# Mutating a minibinder against a Mycobacteroides abscessus SMI1/KNR4 protein

A tyrosine sits one residue from the end of the target chain, on an SMI1/KNR4 family protein from Mycobacteroides abscessus. It marks one edge of the site covered by our 71-residue minibinder. All structures and binding outcomes here are computed, and none is measured.

Target: SDHPREGAPFPTPPPEAHPQVLIIAQTTFVSCQTDKDTHMHPLIDRLDRALREQRPRSYADLRPGASQKEIAALRACAGMPLPELLIELLQWRNGQQRCTLHYNQSLMSADHIIQTTEMMRVLGDGEFDHKDWWCHNWIPFLHNGGGDHLCVDLDGAFADEGGIPGQIIDFCHDAEFRDILYPSFSAWLEMLVASTERGMWSDEDGQPESWKASKVYLDSLSSGYPKPVRLDIPYD

Starting binder: NKYEKKIEALIELLEAMIDEQGNPEFIEENKEELEKLEEMYEEADDDQEQFKVLIKLVGLMLSIMYQREIE

Co-folded model of the target and the binder:
């Protein structure tokens, strides 16, 4: 075959599998996405049950899962691979309207994520003179309705402060610092599931009965987080 | 001075975003907030004060992005 040699996405397949190996790999990926039974990632399955049992009003406020078209638009917007658990979370439920998911923050829909990301890229890249105020490849997935977001950081900003790709950033629009809250999306989701299973959060607005007890528990789950980062803002 | 062009561009964007909203209560509330921020901008004498105005304008913009979701 006259196929250009590729060191990139796939190794050169055996001769008999040249084009079919690539098609099979793509087909297999699509087939895995169309699971026929109660297929959900175990953490999302646990979250679903914990919310139904502990936060039924918040559960009822979640919108139906995102379509394949909506997910494709989100991937195109990101321009880099997204954590698969974020995709699976949105396929499970595509945002919520009045209730919260994580403390006082609510799950964004895929479209809300896209529009916020695109707008913040326009503003952040050109409006602040400081690349770390908003980094191009931060993808917001939670919001509090007032301008603050939890974001997955695809590039790993703040490397000198221990930042790594895939980490979760707490973006407060009116703060001169950023907290790195979790090392990965899965670490965030594990915390959310465990705390929800304990019944830590009130149903609609995610308030704990006792802040002190909640902090003790959450700190017991932490390992080196949060990592606060001061922004070097040029006021001059 | 450092932030003047950025602030003025964001104010224009916000005016357009507010005018496009469908809910009259959101429009009224957001116009009031934008007017307060414009007054703060007029009184801002240095880069630090202007930066504070800029981040509040960004907060308003993000709030409107949420409001679009629930309209």
């Amino acid at each position: 075959s006259d196929h250009p040699r590729e060191g990139a996405p796939f190794p050169t397949p055996p001769p008999e599998a040249h084009p079919q190996v690539l098609i099979i790999a793509q087909t297999t990926f699509v087939s895995c996405q169309t699971d026929k039974d109660t297929h959900m990632h175990p953490l999302i399955d646990r979250l679903d049950r914990a919310l139904r049992e502990q936060r039924p009003r918040s559960y009822a406020d979640l919108r139906p899962g995102a379509s394949q078209k909506e997910i494709a638009a989100l991937r195109a917007c990101a321009g880099m691979p997204l954590p698969e658990l974020l995709i699976e979370l949105l396929q499970w439920r595509n945002g919520q309207q009045r209730c919260t998911l994580h403390y006082n923050q609510s799950l964004m829909s895929a479209d809300h994520i896209i529009q916020t990301t695109e707008m913040m890229r326009v503003l952040g890249d050109g409006e602040f003179d400081h690349k770390d105020w908003w980094c191009h490849n931060w993808i917001p997935f939670l919001h509090n309705g007032g301008g603050d977001h939890l974001c997955v950081d695809l590039d790993g900003a703040f490397a000198d402060e221990g930042g790594i790709p895939g980490q979760i950033i707490d973006f407060c629009h009116d703060a001169e610092f950023r907290d790195i809250l979790y090392p990965s999306f899965s670490a965030w989701l594990e915390m959310l599931v465990a705390s929800t299973e304990r019944g830590m959060w009130s149903d609609e607005d995610g308030q704990p009965e006792s802040w002190k007890a909640s902090k003790v528990y959450l700190d017991s789950l932490s390992s080196g987080y949060p990592k606060p980062v001061r922004l070097d803002i040029p006021y001059d | 001075n450092k932030y003047e062009k950025k602030i003025e561009a964001l104010i224009e964007l916000l005016e357009a975003m507010i005018d496009e909203q469908g809910n009259p209560e959101f429009i009224e509330e957001n116009k009031e907030e934008l007017e307060k921020l414009e007054e703060m901008y007029e009184e801002a004498d240095d880069d630090q004060e202007q930066f504070k105005v800029l981040i509040k304008l960004v907060g308003l913009m993000l709030s409107i992005m949420y409001q679009r979701e629930i309209e």

The binder's third helix runs from that tyrosine, Y235, across the target's F128, W133 and M120 to its H112. The first helix reaches the target's acidic E127 and D129. Each mutant is compared with the parent, meaning the best design so far.

## Y to F at position 66, I to L at position 70

Our model estimates that these mutations leave binding about unchanged. Without a hydroxyl, F66 loses the hydrogen bond to the target's Q97 backbone, but its ring still rests against H112, H143 and G145. L70 keeps touching Q97. That bond seems dispensable, and the parent stays.

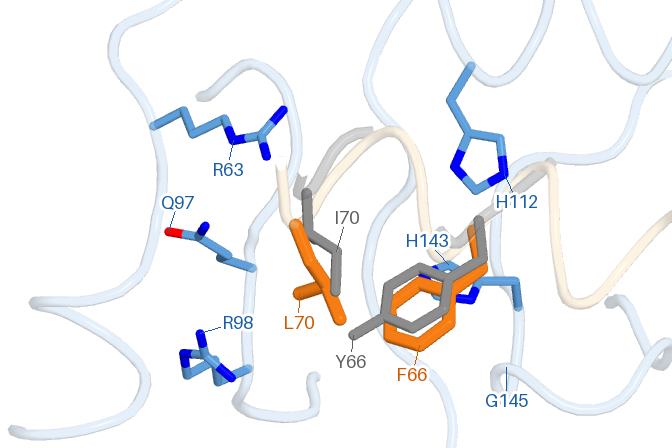
Y66F and I70L near target Q97, H112 and H143, with old side chains gray, new ones orange and target residues blue. Here and below, any dashes link polar atoms that lie close in one sampled model; the description keeps to bonds found in a majority of the models.

## D to N at position 47

With this mutation, the predicted interaction is reinforced. D47 has no steady target contact, whereas N47 lies against the target's Y235 and hydrogen-bonds to its backbone. An amide can donate a hydrogen bond, and removing a negative charge may also help near the target's terminal D236. This mutant becomes the parent.

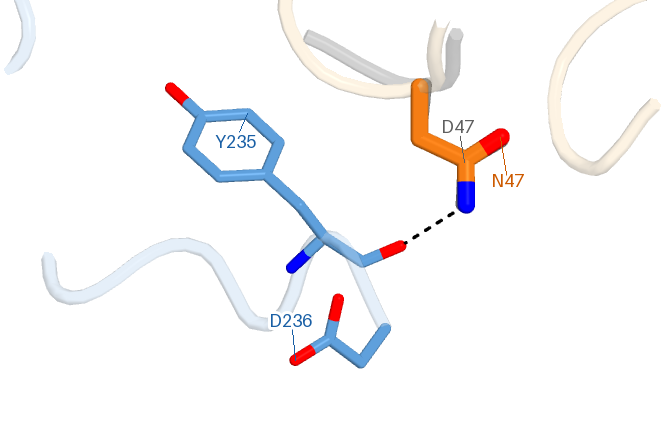
D47N beside target Y235 and D236.

## Q to K at position 48

The prediction for this mutation is a probable wash. Lysine leans on the target's Y235 as glutamine does, and its charge finds no partner. The parent stays.

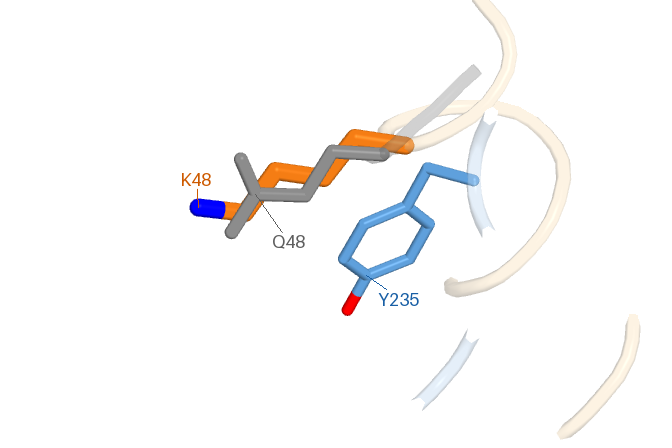
Q48K beside target Y235.

## Y to R at position 3, Q to E at position 48

Between the parent and this mutant, the better predicted binder is the parent. R3 replaces tyrosine's hydrogen bond and close contact with the target's D129 with a salt bridge, while the binder's K2 loses its links to D129 and P234. E48 still touches Y235. Arginine may displace K2, or glutamate may be unwelcome near the acidic tail.

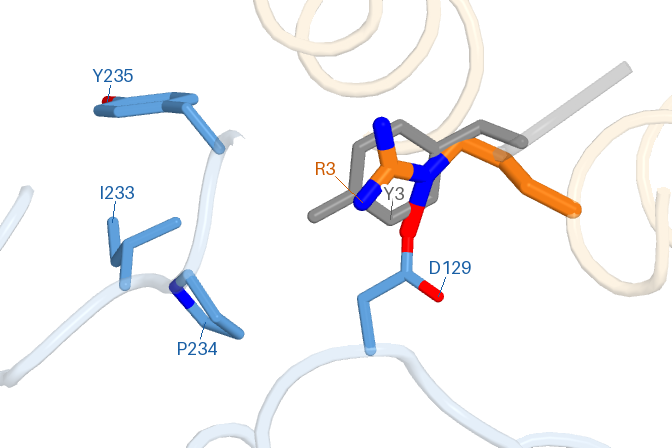
Y3R near target D129 and P234.

## K to L at position 6, F to M at position 51

The computed call on this pair is strongly unfavorable. L6 touches the target's L123 and E127 but cannot keep lysine's hydrogen bond to E127 or salt bridge to D129. M51 gives up phenylalanine's contacts with the target's W133, I233 and Y235, reaching only F128. The binder's N47 also loses its hydrogen bond. Either mutation could be responsible, and neither is kept.

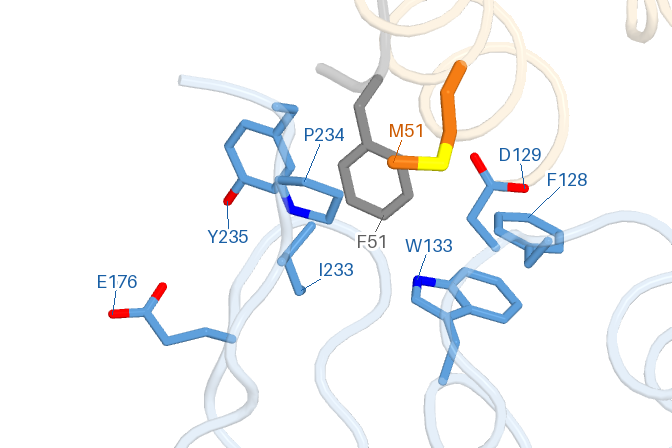
F51M among target F128, W133, I233 and Y235.

## L to N at position 62

Following this mutation, the complex shows impaired predicted binding. Leucine touches the target's M120, G147 and H149; asparagine retains only G147, adding a hydrogen bond to its backbone. That bond apparently cannot repay the lost hydrophobic contact, so L62 stays.

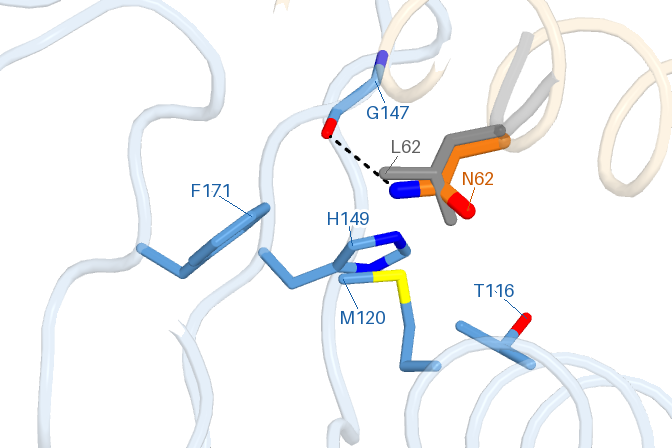
L62N near target M120, G147 and H149.

## Y to W at position 66, E to Q at position 69

Our model estimates that these mutations boost binding. W66 spreads over the target's H112, H143 and G145, trading the hydrogen bond to Q97 for one to H143. Q69 gives up a salt bridge with the target's R63 and keeps a hydrogen bond to S109, but it also hydrogen-bonds to D111, where glutamate faces a like charge. The larger ring and the relieved repulsion could each help, and both mutations carry forward.

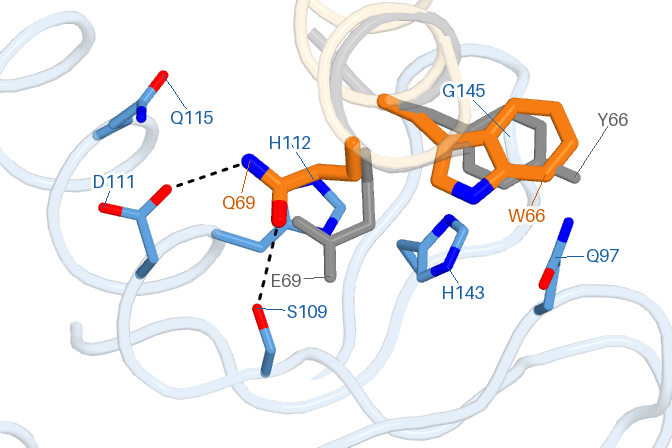
Y66W and E69Q near target S109, D111, H112 and H143.

## K to R at position 6, F to I at position 51

With these mutations, the modelled interaction is badly undermined. R6 preserves lysine's bonds to the target's E127 and D129. I51, however, holds only Y235, losing F128, W133 and I233, and the binder's N47 lets go of Y235. The missing aromatic ring is the likelier cause, though it is not tested alone. The parent stays.

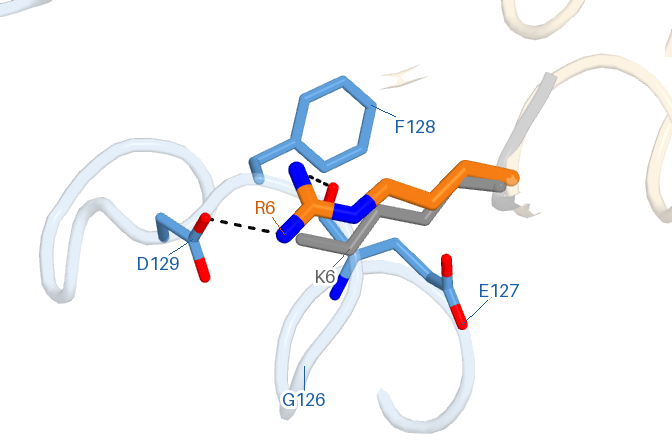
K6R near target E127, F128 and D129.

## L to F at position 10, S to E at position 63

The prediction for this pair is a probable impairment. F10 settles against the target's L123, which leucine only grazes, but the binder's L13 loses the target's M119. E63 drops serine's hydrogen bond to the target's G145 backbone. Bulk at 10 or charge at 63 could be the problem, and neither is kept.

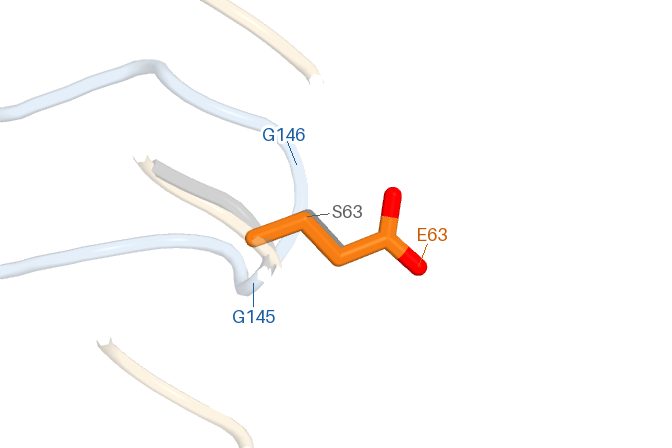
S63E beside target G145 and G146.

## G to S at position 59, L to W at position 62

Between the parent and this mutant, the better predicted binder is the parent, by far. S59 adds hydrogen bonds to the target's G146 and H173, which glycine merely brushes, and W62 adds contacts with T116 and M119. Yet the binder's L13, V58 and M61 each lose a hydrophobic partner, suggesting that the extra bulk lifts the neighbors off the target.

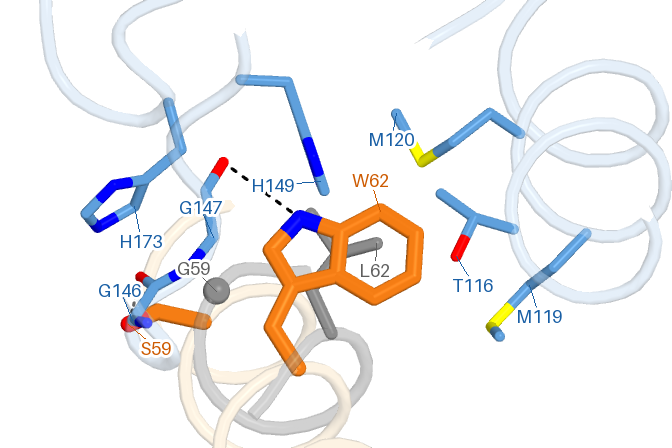
G59S and L62W near target T116, M119, G146 and H173.

## L to I at position 13, V to W at position 58

The computed call on these mutations is strongly unfavorable. I13 loses leucine's contact with the target's M119. W58 leaves the target's M120 to lie against E127, F128 and W133, while the binder's F51 and L54 lose F128. Tryptophan may be too large for this spot, though I13 could contribute. The parent stays.

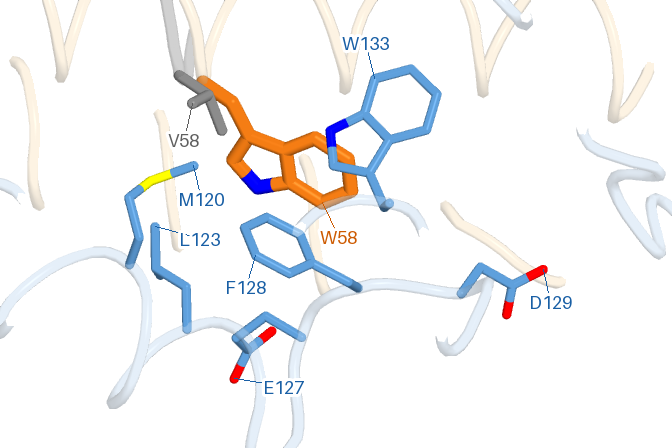
V58W among target M120, E127, F128 and W133.

## K to D at position 6, Q to Y at position 48

Following these mutations, the complex shows essentially unchanged predicted binding. D6 loses lysine's hydrogen bond and salt bridge and puts a like charge beside the target's E127, while Y48 keeps the contact with Y235. The contacts do not explain this tolerance. Unless Y48 compensates, K6 matters little, which again points to F51 in the earlier pairs. The parent stays.

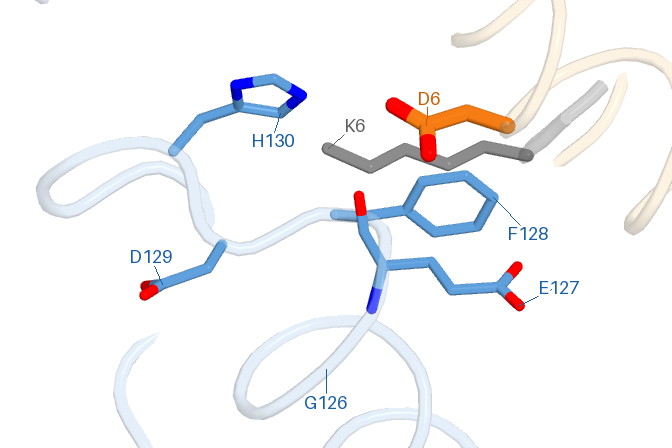
K6D near target E127, F128 and D129.

## K to R at position 2, I to V at position 55

Our model estimates that this pair does not appreciably change binding. R2 reproduces lysine's salt bridge to the target's D129 and backbone hydrogen bonds to P234 and D236. V55, like isoleucine, touches W133 and D174. The chemistry is conserved, and the parent stays.

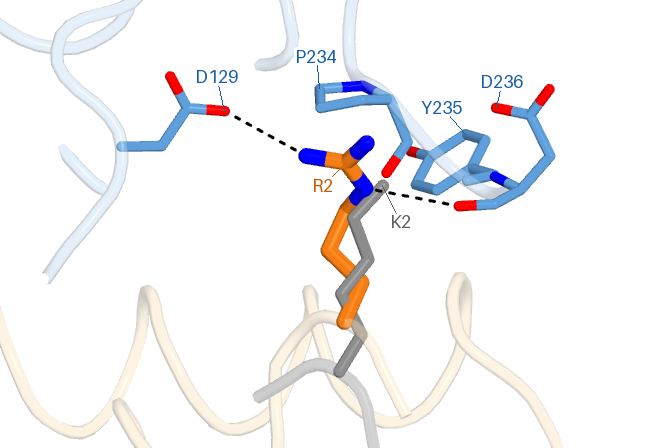
K2R near target D129, P234 and D236.

## Q to W at position 48

With this mutation, the predicted interaction is severely undermined. W48 still touches the target's Y235, but the binder's N47 loses that residue entirely and K2 loses its hydrogen bond to P234. Since tyrosine is tolerated here, the wider indole may be what dislodges the target's tail. Q48 stays.

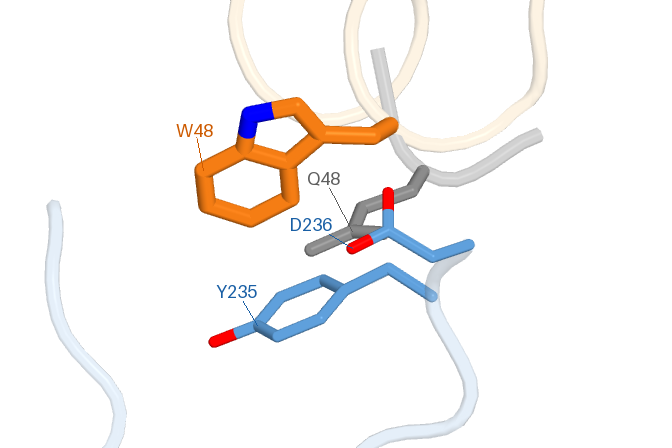
Q48W beside target Y235 and D236.

## K to F at position 2, L to M at position 62

The prediction for this pair is a probable impairment, and a large one. F2 rests on the target's P234 but forfeits lysine's salt bridge and backbone hydrogen bonds. M62 keeps leucine's contacts and adds the target's T116, while the binder's S63 loses its bond to G145. The loss at position 2 looks more serious, but the effects cannot be separated. Neither mutation is kept.

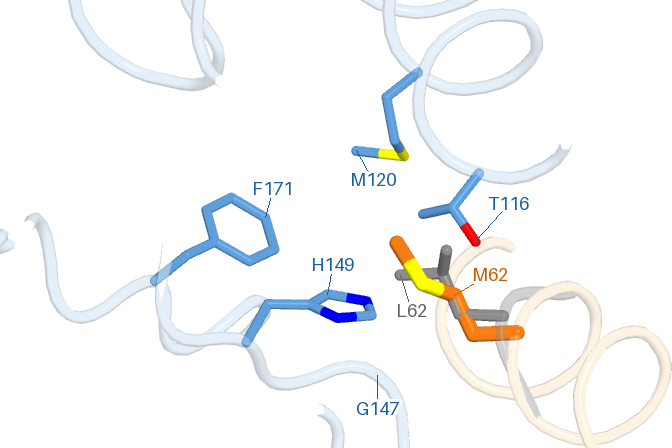
L62M near target T116, M120 and G147.

## I to R at position 55, M to I at position 65

Between the parent and this mutant, the better predicted binder is the mutant. R55 keeps isoleucine's contact with the target's W133 while forming salt bridges to D174 and E176 and a hydrogen bond to the D174 backbone. The binder's K56 also pairs with D174. I65 touches the target's M119 as well as Q115. Matching the acidic loop plausibly helps, though I65 may share the credit. Both carry forward, even with the binder's S63 losing its hydrogen bond.

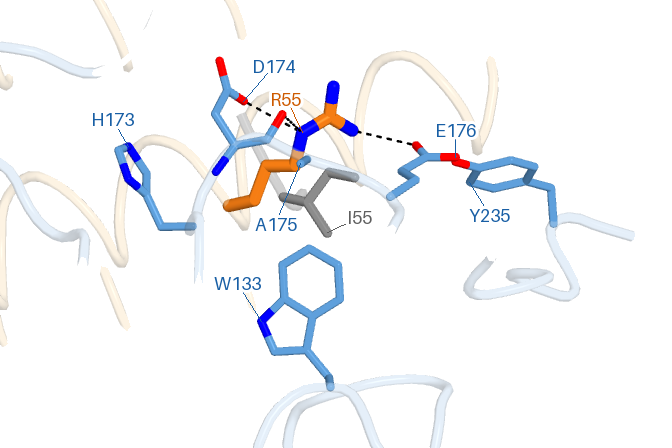
I55R near target W133, D174 and E176.

## Q to M at position 48, I to V at position 70

The computed call on these mutations is neutral. M48 maintains contact with the target's Y235, while the shorter V70 hardly reaches Q97, suggesting that this edge contact contributes little. The parent stays.

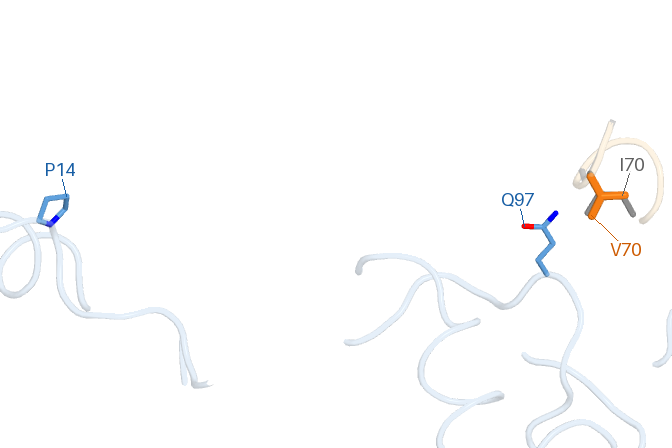
I70V near target P14 and Q97.

## What this target wants

The best design carries D47N, I55R, M65I, Y66W and E69Q. It is predicted to bind far better than the start, with a confidently modelled interface.

Final binder: NKYEKKIEALIELLEAMIDEQGNPEFIEENKEELEKLEEMYEEADDNQEQFKVLRKLVGLMLSIIWQRQIE

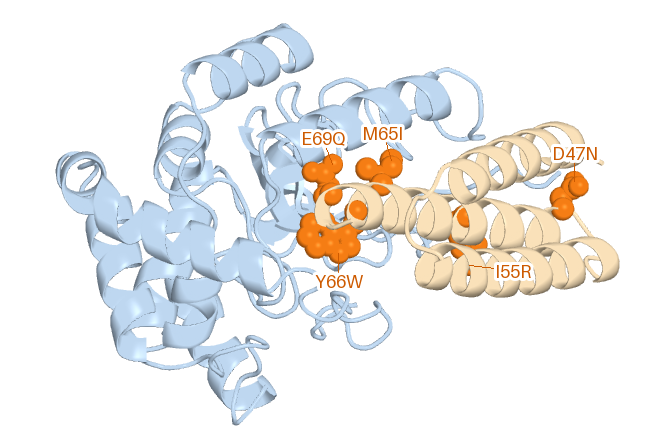
The final complex, with the target pale blue, the binder pale orange and mutated side chains as orange spheres.

The predictions favor a closely fitted hydrophobic center: binder F51 against the target's W133, I233 and Y235, with V58 and L62 against M120, and a glycine at 59. Around it, they favor an amide at 47 for the Y235 backbone, lysine or arginine at 2 for D129, and arginine at 55 for D174 and E176. At the far end, they favor isoleucine at 65, a large aromatic at 66 against the target's histidines, and a neutral amide at 69 beside D111.

Positions 6, 48 and 70 appear more forgiving, although tryptophan at 48 is strongly disfavored. The predictions also argue against a polar residue at 62 and, from paired mutations, against removing the ring at 51 or crowding 58 and 62 with tryptophan. New contacts seem to count for little when they cost the neighbors theirs.